# A nanobody against a Calditrichota DUF1795 protein

The target is a DUF1795 domain-containing protein from a Calditrichota bacterium, and the sequence used may be just one domain of it.

Target: MRQILRFALLFTTMGLIPLGAQQAEYEVEVAGQTYSATDNQPFTITSPQGEQFEIVIRRKETVEYNDNGIAFRYYSDMTFSTENDVGVITLTLDASESPLALIQIYSVPTTPDLIRKSLVEAFRNEFKSRQAEFLEESGREKIIQFNGVDCRGTVLEFYLARQRMQTEIYAFAKGASVIAVVLQHDMEDQELAEKYFSEIAATLR

Starting nanobody: QVQLVESGGGLVQAGGSLRLSCAASGSIGIIFERGWYRQAPGKQRELVAAIDLGLFIDYADSVKGRFTLSRDNAKNTVYLQMNSLKPEDTAVYYCNVRQEEDYWGQGTQVTVSS

Co-folded model of the target and the binder:
């Protein structure tokens, strides 16, 4: 639920927020002694025998999701969450800025076209309820590749509180499941969105 | 083909709480919406709370902050936790599941006394 309302939170906190992830920090315990570490910055630990070792801890740039019949890689500075509902699992990947990816896995009999059209209507109605102004009521067509395979989708372009937004909605069959992918961003974050979304799309198998 | 079994209604004093349950069975298709509607005497049936495609949870303005929709996927059940009940909440509450058609429960009466 909170992920669905992200745009409202973004508008209430409009300030100069730098793009990109904050540098990760760690607390490391070795043999009962605690050390502070910052991502990719060396720190020294001391063994019980008095020996010193220089340690570097690095956050992996990308990580793999491999579950529920699908696999993909995503940048590790995105916030990942999962919600289960009857017949559908929703994965949410949320950058600290505007880029948002939703992946839904439908495990009940359905078709990609029905799911894509239903999601388009649901998102249109949600944004209309928030006073969005759509550039084209029916949206426009776009083709993107998932794991190198073309997938036809619908793009919704709209203004919400004077921010220009884009929501792309795709669906395809995989085995007995239908996979839906929703990619949403503020047009001011288009380069960042391309970075995050291309990694997911190129590896979604 | 979808069967909905409602429970949890009753009589309660203002300020009290009730929890409604709706167990669904018989469905194999996609669920576009599931949740609760209510109808007071002489009024139209209105949305109380619903989940759309597992993404959006909508609440009627009159119940926001007092009612909470939740679910138990293992039991294929949705719950409506109703707190701080008011006499205006008196109505027949209906469980709803929307697929290509709407399916409704039998309704459960909620009566909130002064």
């Amino acid at each position: 639920m909170r992920q669905i309302l992200r745009f409202a939170l973004l508008f209430t906190t409009m300030g100069l927020i730098p793009l990109g992830a904050q540098q990760a920090e760690y607390e490391v315990e070795v043999a009962g002694q605690t050390y502070s570490a910052t991502d990719n910055q060396p720190f020294t630990i001391t063994s019980p025998q008095g020996e010193q070792f220089e340690i570097v801890i690095r956050r992996k740039e990308t990580v793999e999701y491999n579950d529920n019949g699908i696999a993909f890689r995503y940048y590790s500075d995105m916030t990942f969450s999962t919600e289960n509902d009857v017949g559908v699992i929703t994965l949410t990947l949320d950058a600290s800025e505007s880029p948002l990816a939703l992946i839904q896995i439908y495990s009940v009999p359905t078709t990609p076209d029905l799911i894509r059209k239903s999601l388009v209507e649901a998102f249109r109605n949600e944004f209309k309820s928030r006073q969005a102004e759509f550039l084209e009521e029916s949206g426009r067509e776009k083709i993107i590749q998932f794991n190198g395979v073309d997938c036809r989708g619908t793009v919704l372009e709209f203004y919400l509180a004077r921010q220009r937004m884009q929501t792309e909605i795709y669906a395809f069959a995989k085995g007995a499941s239908v996979i839906a992918v929703v990619l949403q961003h503020d047009m001011e974050d288009q380069e960042l969105a391309e970075k995050y979304f291309s990694e997911i799309a190129a590896t979604l198998r | 083909q979808v069967q909905l079994v409602e429970s949890g209604g009753g009589l309660v004093q203002a300020g009290g709480s009730l929890r409604l349950s709706c167990a669904a069975s018989g469905s194999i298709g996609i669920i576009f919406e599931r949740g609760w509607y209510r109808q007071a005497p002489g009024k139209q049936r209105e949305l109380v709370a619903a989940i759309d495609l597992g993404l959006f949870i909508d609440y009627a303005d009159s119940v926001k902050g007092r009612f909470t929709l939740s679910r138990d996927n293992a039991k294929n059940t949705v719950y409506l936790q109703m707190n701080s009940l008011k006499p205006e909440d008196t109505a027949v509450y209906y469980c709803n599941v929307r697929q290509e058609e709407d399916y409704w429960g039998q309704g459960t009466q909620v009566t909130v006394s002064s």

Numbering runs sequentially along each chain and follows no antibody scheme. Binding is predicted in silico, so every structure and outcome here is computed and none is measured.

The site combines a helical face (L114 to E126), strand residues such as Q104 and Y106, and loops bearing V86 and V108. The nanobody meets it with CDR1 and CDR2, while framework R71 forms salt bridges with target E83 and D85. Each step mutates the current lead, initially the starting nanobody, and is compared with it. All mutations are in the binder.

## The flank of CDR1 and the CDR2 patch

Step 1 pairs R34K in CDR1 with D58L in CDR2, and the model finds the variant far less likely to bind. Binder R34 only grazes target D85 and V86, and D58 has no lasting contact, yet the variant cannot be docked with confidence. The contacts do not explain this, and both mutations are dropped.

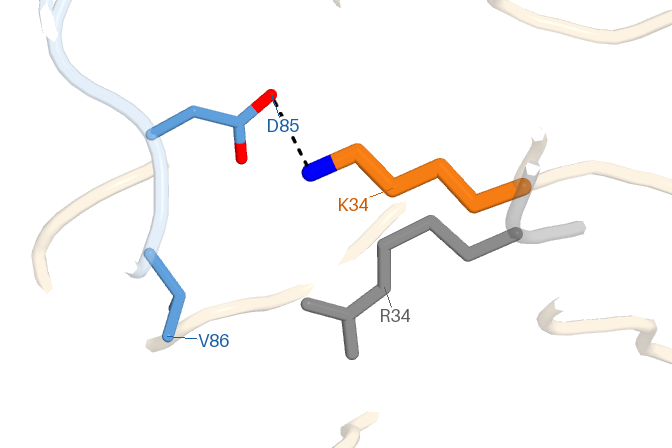
R34K near target D85 and V86, with the old side chain gray, the new one orange and target residues blue. In every panel, a dashed line is a polar contact in that particular model; the discussion ignores those that don't recur across predictions.

Step 2, F56V in CDR2, gives much lower predicted affinity. The original ring lies against target A122, F123 and E126 on the helix, and with valine no reliable pose emerges. A short, branched side chain probably cannot cover that surface, so F56 stays.

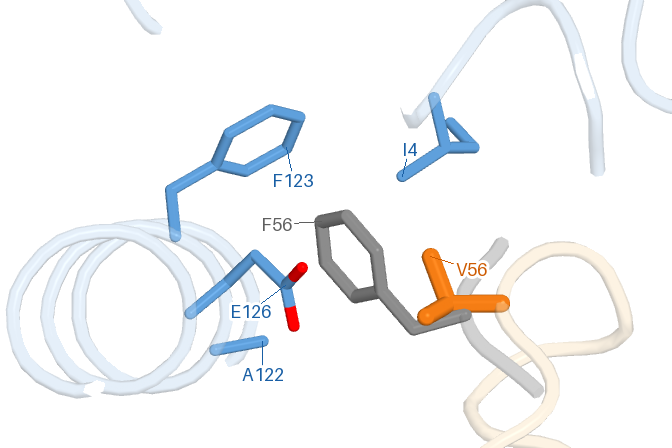
F56V, overlaid on the earlier pose, with target A122, F123 and E126.

In step 3, L55Y in CDR2 makes the modelled interaction far weaker. Leucine rests on target Q104 and F123, between strand and helix, whereas the tyrosine variant has no dependable placement. A rigid ring with a hydroxyl may be too bulky or polar here. The lead is unchanged.

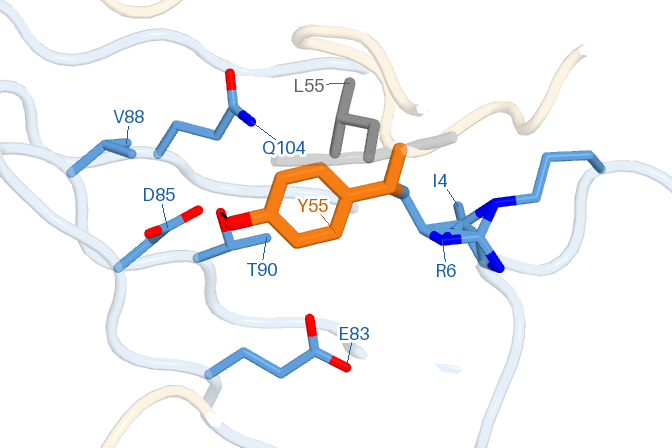
L55Y with target D85, V88, T90 and Q104.

## CDR1 and the helical face

Step 4 makes I30T in CDR1, and predicted affinity falls. Isoleucine contacts target Y106, V108 and I115, but threonine keeps only Y106. Its hydroxyl is plausibly a poor match for this hydrophobic cluster, and the mutation is discarded.

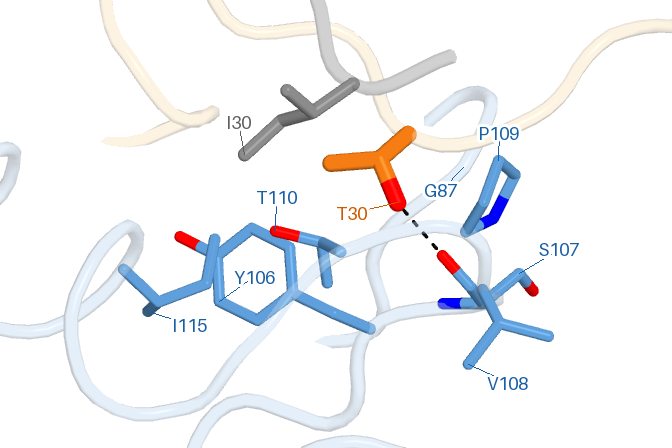
I30T with target Y106, V108 and I115.

Step 5 combines R34L and F56M, leaving the design much less likely to bind, by the model. One removes a charge near target D85, and the other puts a flexible chain in place of the ring on the helix. No convincing pose forms. Either could be responsible, and neither is kept.

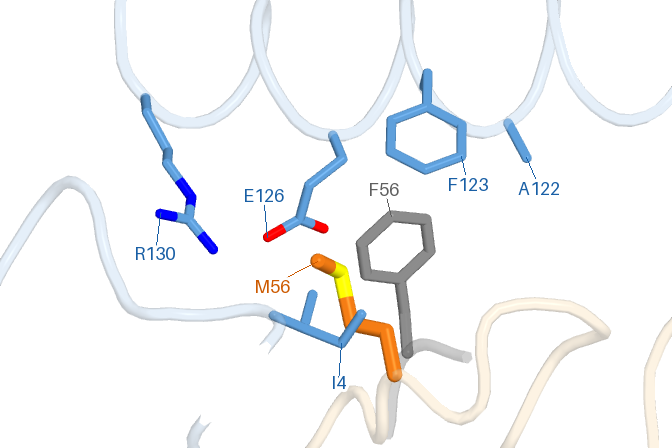
F56M, overlaid on the earlier pose, with target A122, F123 and E126.

With R34E and F56L in step 6, the modelled interaction weakens sharply, again without a trustworthy pose. Glutamate might be repelled by target D85, and leucine lacks the flat face that met A122 and F123. The effects cannot be separated, and the starting design remains the lead.

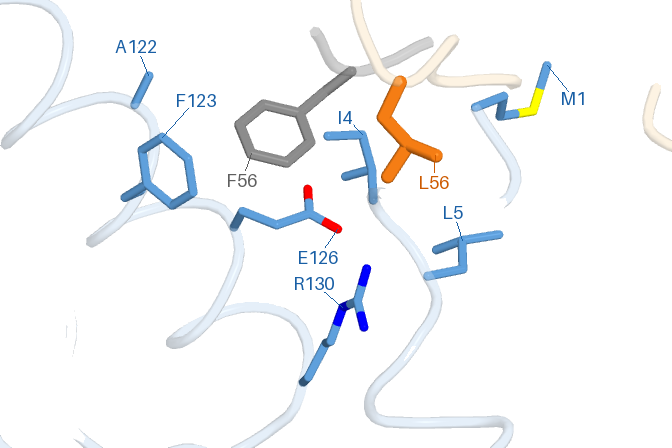
F56L, overlaid on the earlier pose, with target A122, F123 and E126.

Step 7 introduces I30Q and F32W in CDR1, and predicted affinity is far lower. Glutamine brings an amide to the hydrophobic cluster, while tryptophan enlarges the ring that sat on target L114 and S118. Polarity, crowding or both may explain why the model settles on no pose. Both are set aside.

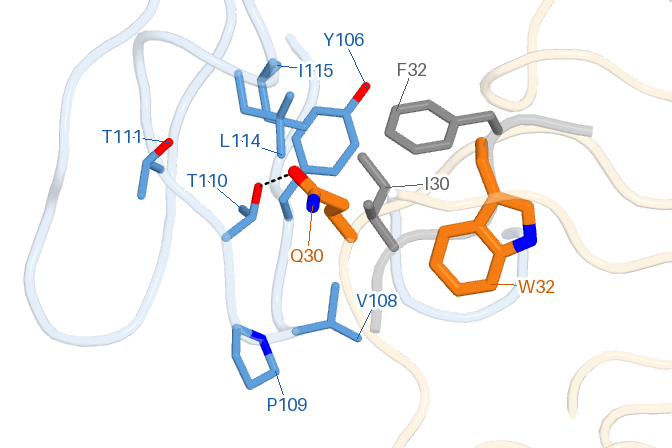
I30Q and F32W with target Y106, V108, L114 and I115.

Step 8, I28F in CDR1, makes the design more likely to bind, by the model. Isoleucine only brushes target V108 and P109, whereas phenylalanine packs against V86, which binder I31 and N76 also touch. The longer reach seems to turn a marginal position into a useful hydrophobic contact. This variant becomes the current lead.

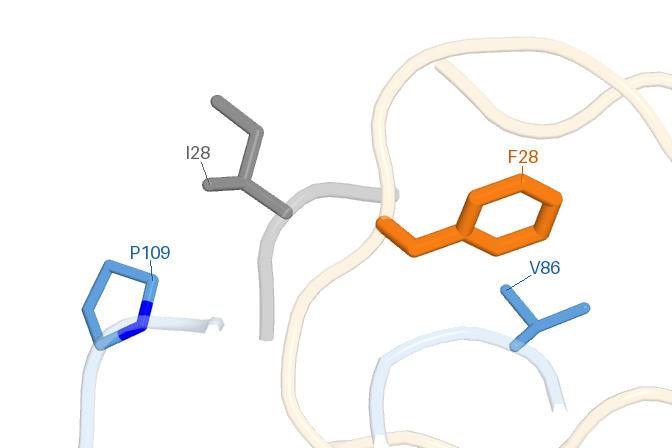
I28F with target V86 and P109.

## CDR2 between helix and strands

Step 9 makes L53M in CDR2, and the modelled interaction gets stronger. Methionine keeps the backbone hydrogen bond to target Q104 and the packing on S118 and L119, and it adds A122. An unbranched, flexible chain probably follows the helix further. M53 joins F28 in the lead.

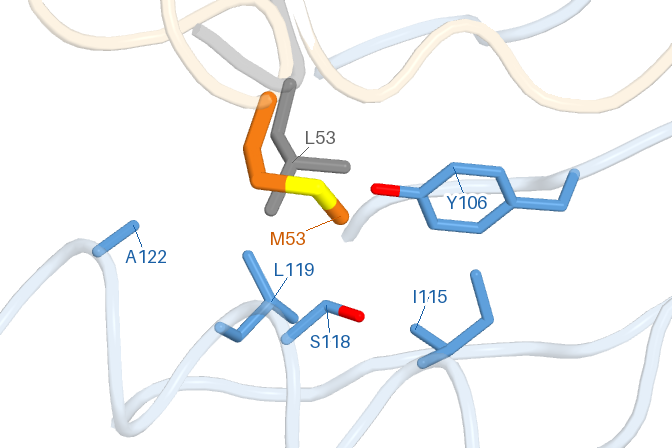
L53M with target S118, L119 and A122.

G54A, in step 10, leaves predicted affinity about the same. Glycine scarcely meets target D85, while alanine contacts F123. Binder M53 trades A122 for Y106, and binder L55 trades F123 for T90. The gains and losses appear to cancel, so the lead keeps glycine.

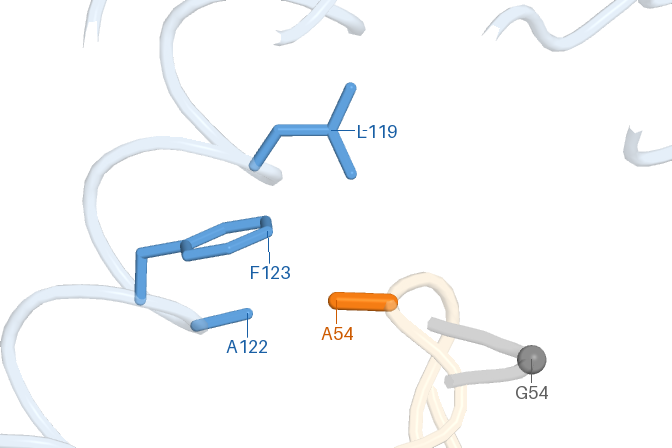
G54A with target L119, A122 and F123, the old binder overlaid on the new pose.

After F56R in step 11, the design is less likely to bind in the model. The nanobody adopts a different pose, in which arginine forms a salt bridge with target D94 and hydrogen bonds to the backbone of A95 and E97. These polar contacts apparently do not make up for leaving A122, F123 and E126. F56 is retained.

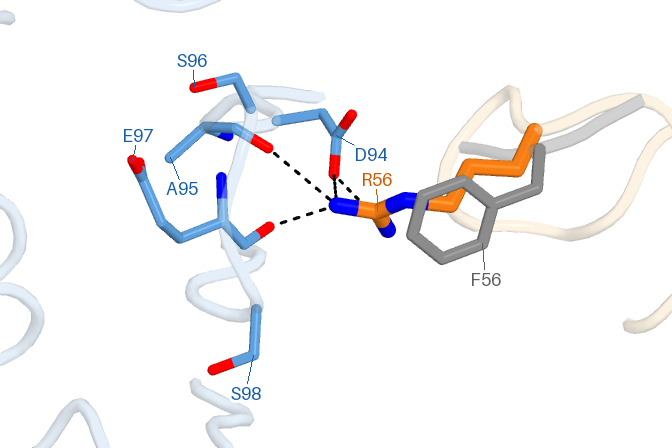
F56R with target D94, A95 and E97, the old binder overlaid on the new pose.

Step 12 couples G29N in CDR1 with L55F, and the modelled interaction gets weaker. Asparagine makes only glancing contact with target V108 and P109, and binder I30 loses V108. Phenylalanine adds target Q104 and L119 to the L102 and F123 that leucine touches in the current lead. More contact is not enough: the ring may crowd the site, or losing glycine may disturb CDR1. Neither mutation is carried forward.

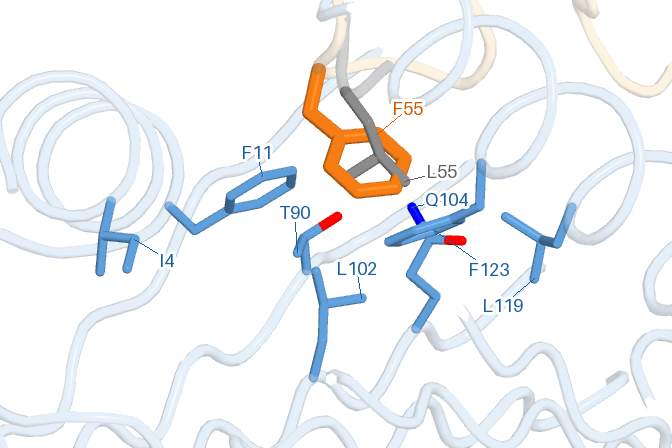
L55F with target L102, Q104, L119 and F123.

In step 13, G54A and L55I together raise predicted affinity. Alanine now sits against target D85, and isoleucine adds I4 and Q104 to L102 and F123. Since G54A alone was neutral in the same lead, the gain points to isoleucine, at least when alanine is beside it. Its compact, branched shape may fit better between strand and helix. Both enter the lead.

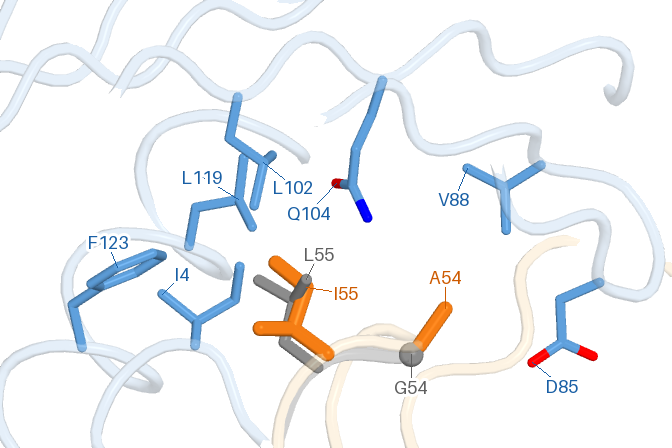
G54A and L55I with target I4, D85, L102, Q104 and F123.

Step 14 tries M53I, and predicted affinity drops steeply. The backbone hydrogen bond to target Q104 survives, as does packing on S118 and L119, but isoleucine exchanges A122 for Y106 and the pose shifts. Binder A54 moves from D85 to F123, and binder I55 loses Q104 and F123. Branching next to the backbone may push the loop out of position, so M53 stays.

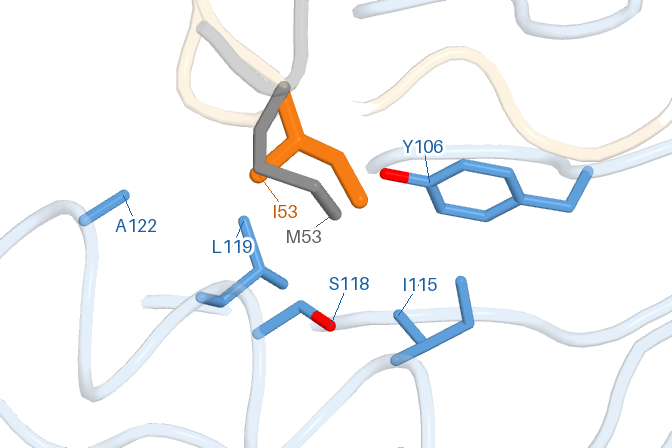
M53I with target Y106, S118, L119 and A122.

## The two loops along the helix

Step 15 brings D52P and F56W into CDR2, and the model rates binding as less likely. Proline, like aspartate, hardly reaches target A122. Tryptophan covers the same helix residues as phenylalanine, but binder M53 loses A122. A stiffer backbone or a larger ring could be displacing it, and the pair is dropped.

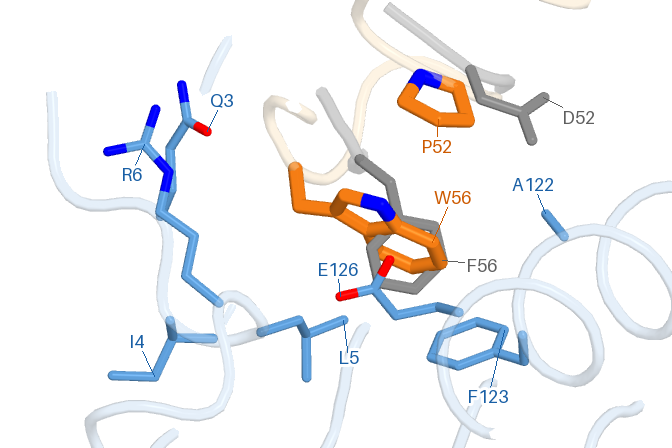
D52P and F56W with target A122, F123 and E126.

Step 16 joins I30V in CDR1 with D52N in CDR2, and the modelled interaction strengthens. Valine gives up target Y106 but holds V108, T110 and I115. It resembles threonine in shape, which suggests that the trouble in step 4 was polarity more than size. Asparagine removes a charge, loses the faint contact with A122 and makes no steady new one. The contacts do not account for the gain, and neither mutation is tested alone. Both are kept.

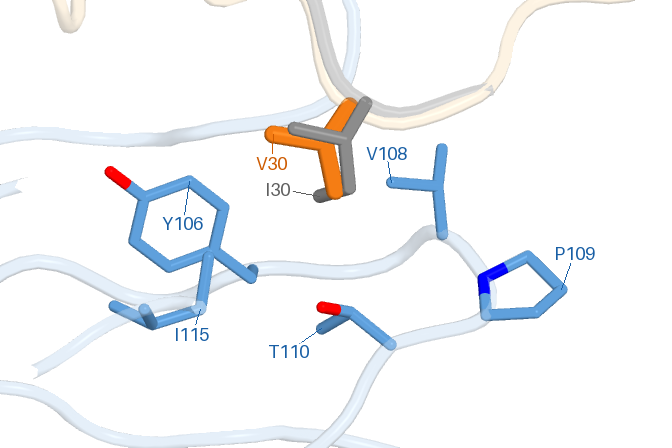
I30V with target Y106, V108, T110 and I115.

## The resulting interface

The best design overall carries I28F, I30V, D52N, L53M, G54A and L55I. It has a confidently modelled interface and much higher predicted affinity than the start.

Final nanobody: QVQLVESGGGLVQAGGSLRLSCAASGSFGVIFERGWYRQAPGKQRELVAAINMAIFIDYADSVKGRFTLSRDNAKNTVYLQMNSLKPEDTAVYYCNVRQEEDYWGQGTQVTVSS

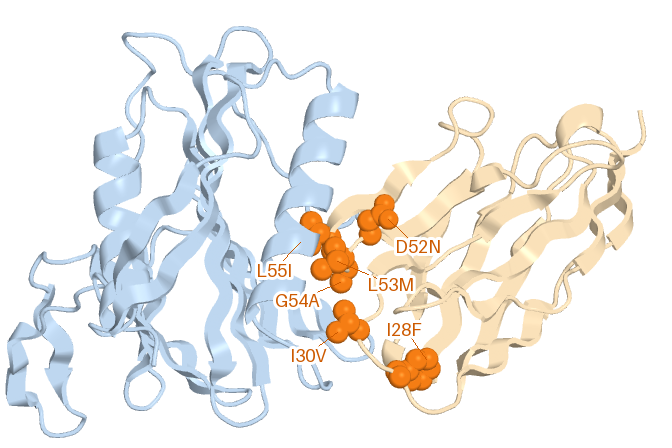
The final complex, with the target pale blue, the binder pale orange and the changed side chains as orange spheres.

The predictions favor closely fitted hydrophobic side chains in both loops. In CDR1, that means an aromatic at 28 reaching target V86 and a small aliphatic at 30 against V108 and I115. In CDR2, it means a flexible methionine at 53 along S118, L119 and A122, an isoleucine at 55 between L102, Q104 and F123, and a phenylalanine at 56 on A122, F123 and E126. A54 and N52 belong to the best design but show no benefit of their own.

Other contacts persist from the start: binder I31 and N76 on V86, F32 on L114 and S118, the salt bridges of R71, and hydrogen bonds from N73 to the N84 backbone and from the backbone of residue 53 to Q104. None is tested in isolation.

The predictions argue against polar residues at 30, isoleucine at 53, aromatic rings at 55 and every replacement tried at 56, though several of these were seen only in pairs. Changes to R34 also always came with a second mutation, but each such variant lost its pose, so keeping arginine there is the cautious choice.